Fitting a minibinder to an exposed strand of a bacterial endonuclease domain

The exposed edge of a beta strand poses two chemical problems at once. Its backbone needs hydrogen-bond partners at the right distance and angle, while the side chains around it need a surface of matching shape and polarity. In this target, a bacterial PD(D/E)XK endonuclease domain-containing protein, a largely hydrophobic strand ran into a loop carrying a tryptophan and two acidic residues.

The target sequence was: MAITKQKGDIAEAFVMYLLKTQGFNVLIPWGEDTRYDIVSEKNGIFKRIQVKYVSSNNGVLDVAIRSSNNYNVKPYTSSEIDIIAAFCPLLNKVYFLPLNIIKNRRSLKLRLQQSRNQQKKNVVMAVQYESRFDLLER

The starting minibinder, 70 residues long, was: MNKEEAEKFRNLTEEEAKKVAREYLKKVLPEEEKKLVDKYPVKIFYLLDGGSFSAYVEFRGKIYRFFEEE

Backbone model:
């Protein structure tokens, strides 16, 4: 699928650029047998990153969180990746989603705008994870 | 490695590079871990920085640099 692959490649290029601007080394998997797209390195700390292209729809970024094999889609586990970098080109923003909020999920919705009516435990605000390069340093 | 070995290394297949990585791990890991090297998967990746090439291996959740071009 050419358009979907182009979007994925675009997101990877932007995330690699952003990582370099923040002083990270960017490591590229040699093979195709990993669930992560890139690895960041800084001060000896490595993070296995899955990159996602995301678009805003009605003030929400819908991040697909899937671990797939040849037959089934399943959630990521701690043995496969460390963090998702969701990049939204239209906003020119990256969101770093650590394993603890993506574990055992098929998707995650990030709300761009606050709402006074939302329950705290059922809401994930995008700003919480925006530009969180510090999560790659620890 | 010398320059000729570095150029050859860049042209290795994934499986050939994994073999090199496993041999490296057998040299640098503690004796009790050496016998595990062939029993667990390895994942390899590289860094190309200003024309310099470095290669890394993930083994059992840890990452080691096993090749660096001077």
């Amino acid at each position: 699928m050419a358009i979907t692959k182009q979007k994925g490649d675009i997101a990877e290029a932007f995330v690699m650029y952003l990582l370099k601007t923040q002083g990270f080394n960017v490591l590229i998997p040699w093979g195709e047998d990993t669930r992560y797209d890139i690895v960041s390195e800084k001060n000896g700390i490595f993070k296995r990153i899955q990159v996602k292209y995301v678009s805003s729809n009605n003030g929400v970024l819908d991040v697909a969180i899937r671990s797939s094999n040849n037959y089934n889609v399943k959630p990521y586990t701690s043995s496969e990746i460390d963090i998702i970098a969701a990049f939204c080109p239209l906003l020119n923003k990256v969101y770093f989603l650590p394993l603890n909020i993506i574990k055992n999920r098929r998707s995650l919705k990030l709300r761009l705008q606050q709402s006074r009516n939302q329950q705290k435990k059922n809401v994930v605000m995008a700003v919480q994870y925006e530009s969180r390069f510090d999560l790659l340093e620890r | 490695m010398n320059k000729e070995e570095a150029e050859k290394f860049r042209n290795l297949t994934e499986e050939e590079a994994k073999k090199v990585a496993r041999e490296y791990l057998k040299k640098v890991l503690p004796e009790e871990e050496k016998k595990l090297v062939d029993k667990y998967p390895v994942k390899i990746f590289y860094l190309l920085d200003g024309g310099s090439f470095s290669a890394y291996v993930e083994f059992r959740g840890k990452i080691y640099r096993f090749f660096e071009e001077e």

Every structure and effect on binding here was computed rather than measured, and is presumably a reasonable guess by a predictive model.

In the starting complex, the binder's first strand lay alongside the target, with binder Ile44 and Tyr46 making backbone hydrogen bonds to target Trp30 and Ile28, respectively. All substitutions were in the binder, and each variant was compared with the best design so far, called the reference.

Y56I was predicted to be deleterious. Tyr56, on the binder's second strand, had rested against target Leu27 and Phe46, and with isoleucine the binder could not be placed reliably. The shorter, branched side chain may have been unable to span that hydrophobic patch.

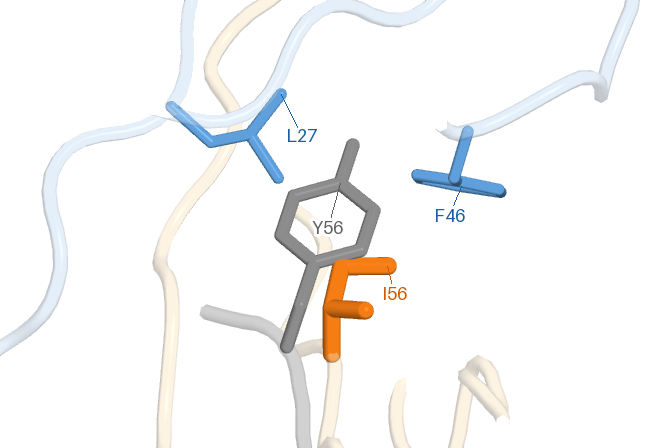
Y56I is shown with the old side chain in gray, the new one in orange, and target Leu27 and Phe46 in blue. In every panel, a dashed line is a polar contact in that particular model; a bond that most other predictions lack is treated as absent in the text.

L47F+F53V scored below the reference. Binder Leu47, on the first strand, had touched target Asn25 and Leu27, while Phe53, in a binder loop, had met target Trp30. No trustworthy complex emerged, so neither the added bulk at one position nor the lost ring at the other could be blamed alone.

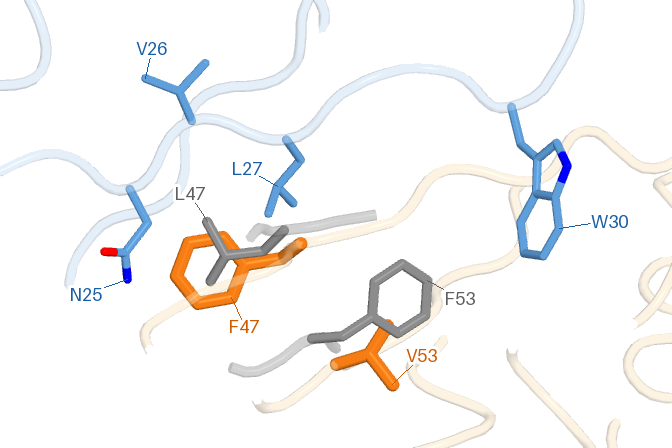
L47F+F53V is shown with target Asn25, Val26, Leu27 and Trp30.

L47I was predicted to be neutral. Isoleucine met target Asn25 and Leu27 as leucine had, suggesting that the position of the branch mattered little here. The starting design remained the reference.

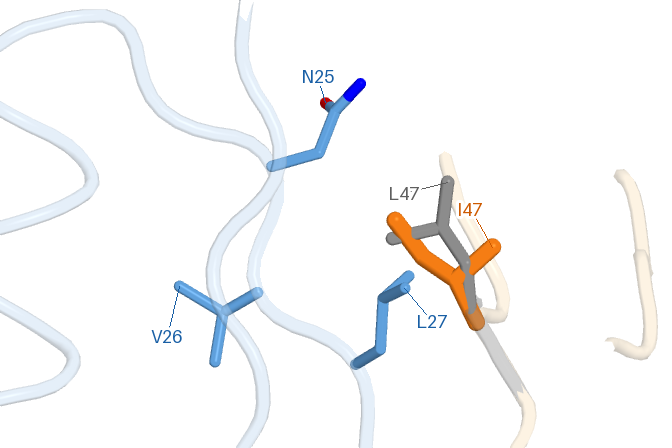
L47I is shown beside target Asn25, Val26 and Leu27.

L47H scored about level with the reference and was also set aside. Histidine kept the same two target neighbors despite being more polar, so this position apparently did not require a purely hydrocarbon side chain.

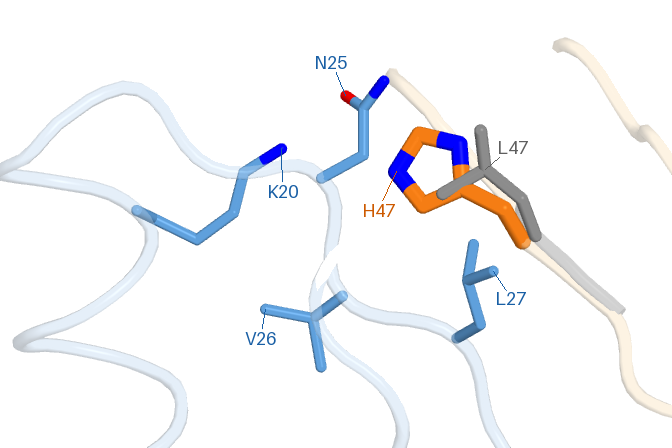
L47H is shown with target Lys20, Asn25, Val26 and Leu27.

F45Q was predicted to diminish binding. Phe45, on the binder's first strand, had covered target Leu27, Ile28, Pro29 and Val39, and the glutamine variant had no dependable placement. A flexible, polar amide was probably a poor replacement, since burying it would cost hydrogen bonds to water that those side chains could not repay.

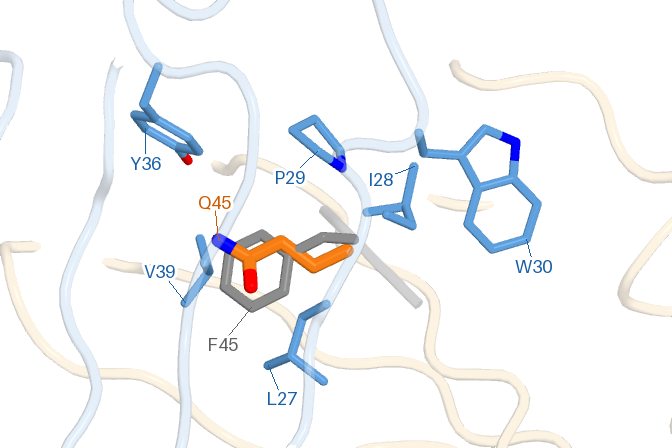
F45Q is overlaid on the reference pose, near target Leu27, Ile28, Pro29 and Val39.

I44V was predicted to boost binding greatly, and this variant became the reference. Valine, one carbon smaller, kept both the backbone hydrogen bond and the packing with target Trp30. The differences lay elsewhere: binder Leu12 gained a backbone hydrogen bond to that tryptophan, binder Glu14 came against it, and binder Leu48 paired its backbone with target Val26. Binder Phe9 and Lys43 lost packing against target Trp30 and Asp33, respectively. The smaller side chain plausibly let the two proteins settle together and extend their strand pairing.

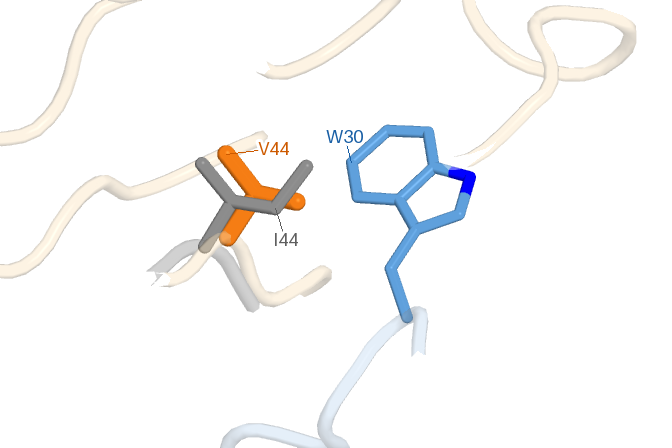
I44V is shown against target Trp30.

V44A+L48K scored far below the new reference. Alanine retained the hydrogen bond and contact with target Trp30. In the binder loop after the strand, however, Lys48 found no stable partner, whereas leucine had paired with target Val26 and touched both it and target Ile28. Losing that anchor may have hurt, as may trimming position 44 too far, but the two effects could not be separated.

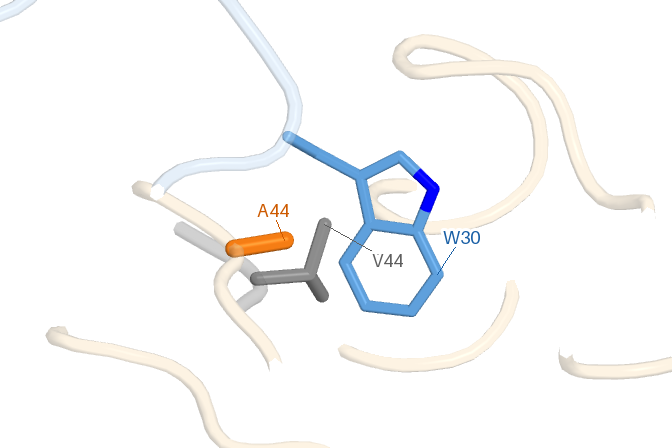
V44A is shown next to target Trp30.

F45W was expected neither to help nor to hurt, and was not kept at this point. The larger ring reached target Phe46 and donated a hydrogen bond to target Tyr36, which phenylalanine could only lean against. Both it and binder Leu48 lost touch with target Ile28, so gains and losses may have cancelled.

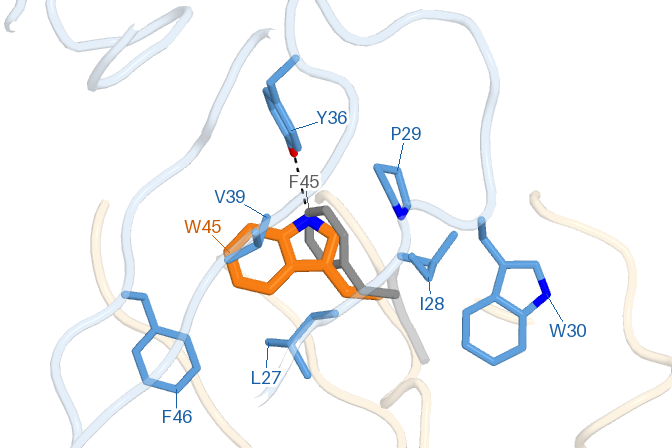
F45W is shown among target Leu27, Ile28, Pro29, Tyr36, Val39 and Phe46.

E14F was predicted to be neutral, leaving the reference unchanged. Glu14, on the binder's second helix, had lain against target Trp30 and Gly31, close to the like charge of target Asp33. Phenylalanine removed that repulsion and touched all three, so the contacts did not explain the lack of benefit.

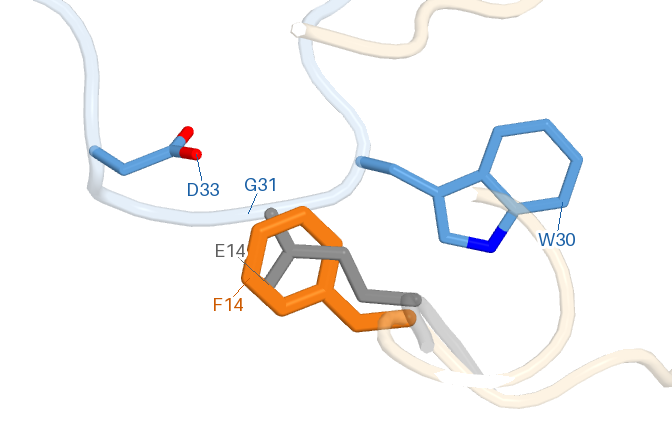
E14F is shown with target Trp30, Gly31 and Asp33.

A17M was expected to hurt. On the same binder helix, methionine touched target Trp30 as alanine had, but binder Ala55 lost its contact with that ring. The longer side chain may have crowded the space around the tryptophan, outweighing a new salt bridge between binder Lys43 and target Asp33.

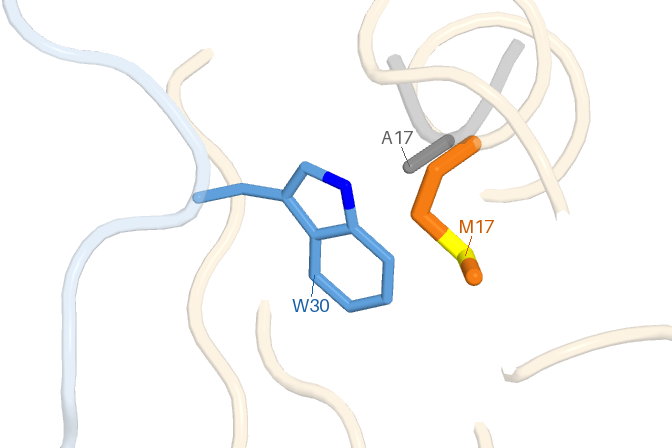
A17M is shown beside target Trp30.

L12M was predicted to be beneficial and was carried forward with I44V. This binder loop residue made the same backbone hydrogen bond to target Trp30 before and after, and the contacts offered no reason for the gain.

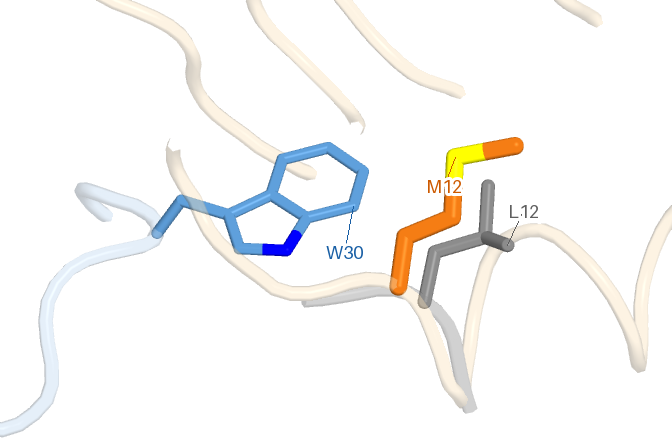
L12M is shown near target Trp30.

F9Y+F45W scored above the reference, and both substitutions were kept. On the binder's first helix, Tyr9 only grazed target Trp30, like the phenylalanine before it. Binder Trp45 again gave up target Ile28 while reaching target Phe46 and hydrogen bonding to target Tyr36. Elsewhere, binder Met12 settled against target Trp30 and binder Lys18 formed a salt bridge with target Asp33, although the one between binder Glu58 and target Arg48 disappeared. Because F45W alone had been neutral in an earlier reference, the gain could have come from Tyr9, from the pair, or from their interplay with Met12.

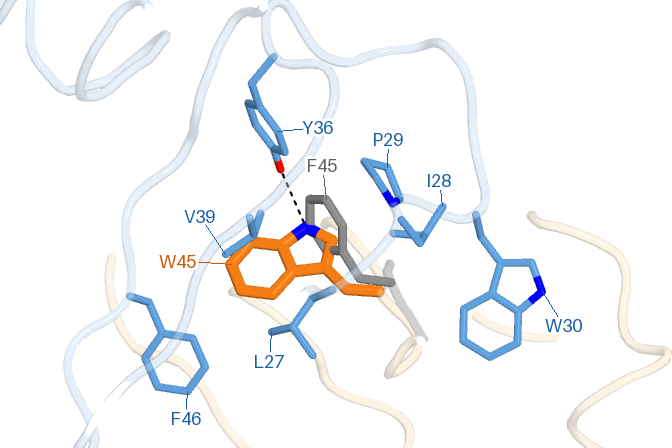
F45W is shown with target Leu27, Pro29, Tyr36, Val39 and Phe46.

F53Y was predicted to be deleterious. Binder Phe53 had rested on target Trp30, but tyrosine made no lasting contact with the target. Its hydroxyl, which needs both room and a polar partner, may have turned the ring away.

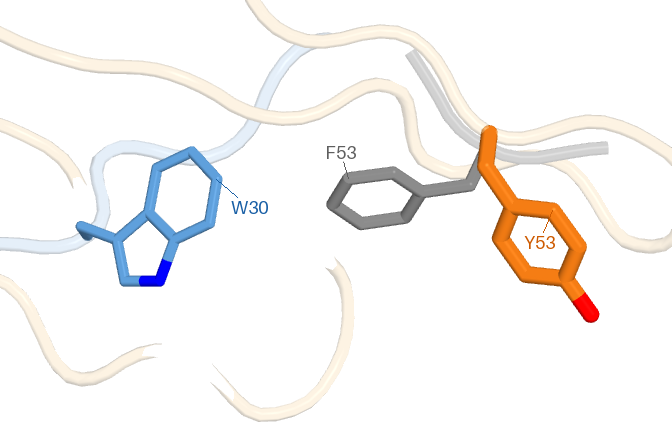
F53Y is shown with target Trp30.

E14P+L48H scored roughly the same as the reference and was not adopted. Proline kept the contacts with target Trp30 and Gly31 while removing the negative charge. Histidine preserved the backbone pairing with target Val26, added contacts with target Met16 and Ile28, and made a backbone hydrogen bond to target Lys20. Touching more of the target thus brought no predicted advantage.

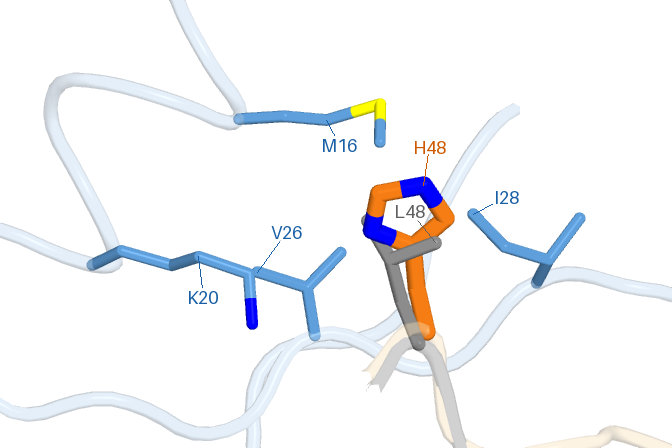
L48H is shown among target Met16, Lys20, Val26 and Ile28.

E14W+V44I was predicted to diminish binding sharply. Tryptophan added a contact with target Asp33, and isoleucine retained valine's interactions with target Trp30. Around them the fit loosened: binder Met12 lost its hydrogen bond to target Trp30, binder Ala55 left that ring, and binder Leu47 left target Leu27. Restoring isoleucine was the likelier cause, given the large effect of I44V alone, though the bulky Trp14 could have contributed.

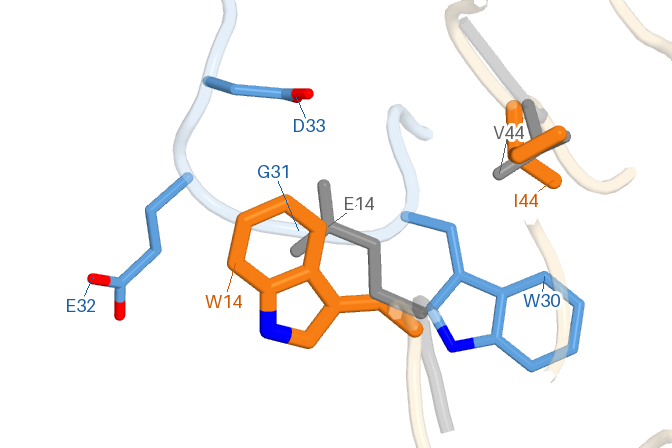
E14W+V44I is shown with target Trp30, Gly31, Glu32 and Asp33.

E14D+L48F was expected to hurt badly. Binder Glu14 had touched target Trp30 and Gly31, and binder Leu48 had paired with target Val26, but the variant's placement was too uncertain to interpret. Aspartate kept a negative charge on a shorter arm, and phenylalanine added bulk at the end of the strand pairing. Either or both could have been responsible.

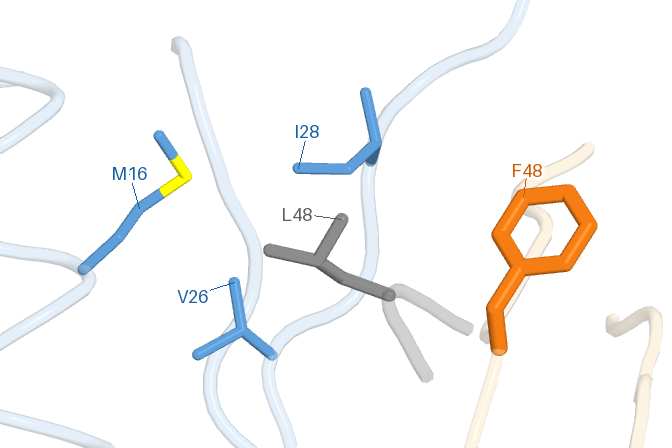
L48F is overlaid on the reference pose, near target Met16, Val26 and Ile28.

The best design overall carried F9Y+L12M+I44V+F45W. It scored far above the start, and its interface was predicted with confidence.

Its sequence was: MNKEEAEKYRNMTEEEAKKVAREYLKKVLPEEEKKLVDKYPVKVWYLLDGGSFSAYVEFRGKIYRFFEEE

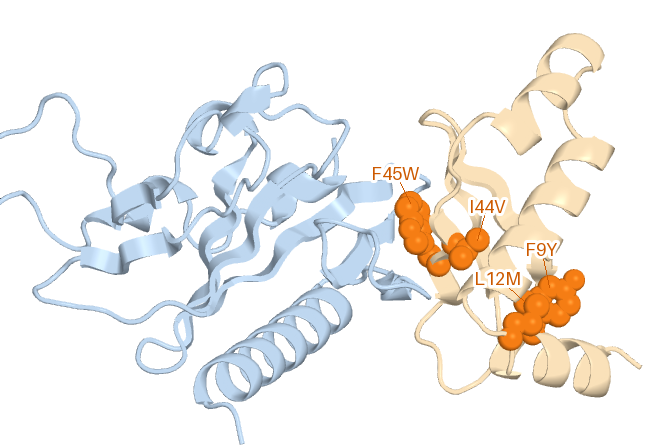
The whole final complex is shown with the target in pale blue, the binder in pale orange, and side chains that differ from the start as orange spheres.

Taken together, the predictions favored a binder whose backbone at positions 44, 46 and 48 paired with target Trp30, Ile28 and Val26, and whose side chains enclosed target Trp30 without crowding it. That meant valine at binder position 44, a small alanine at 17, phenylalanine at 53 and methionine at 12. The target's hydrophobic patch around Leu27 and Phe46 favored aromatic partners, namely phenylalanine or tryptophan at binder position 45 and tyrosine at 56. Binder Lys18 and Lys43 supplied positive charge opposite target Asp33.

Binder positions 14 and 47 tolerated some variety, and position 48 accepted leucine or histidine, both of which kept the backbone pairing. The predictions argued against glutamine at 45, isoleucine at 56, a hydroxyl on the ring at 53, and extra bulk at 17 or, above all, at 44.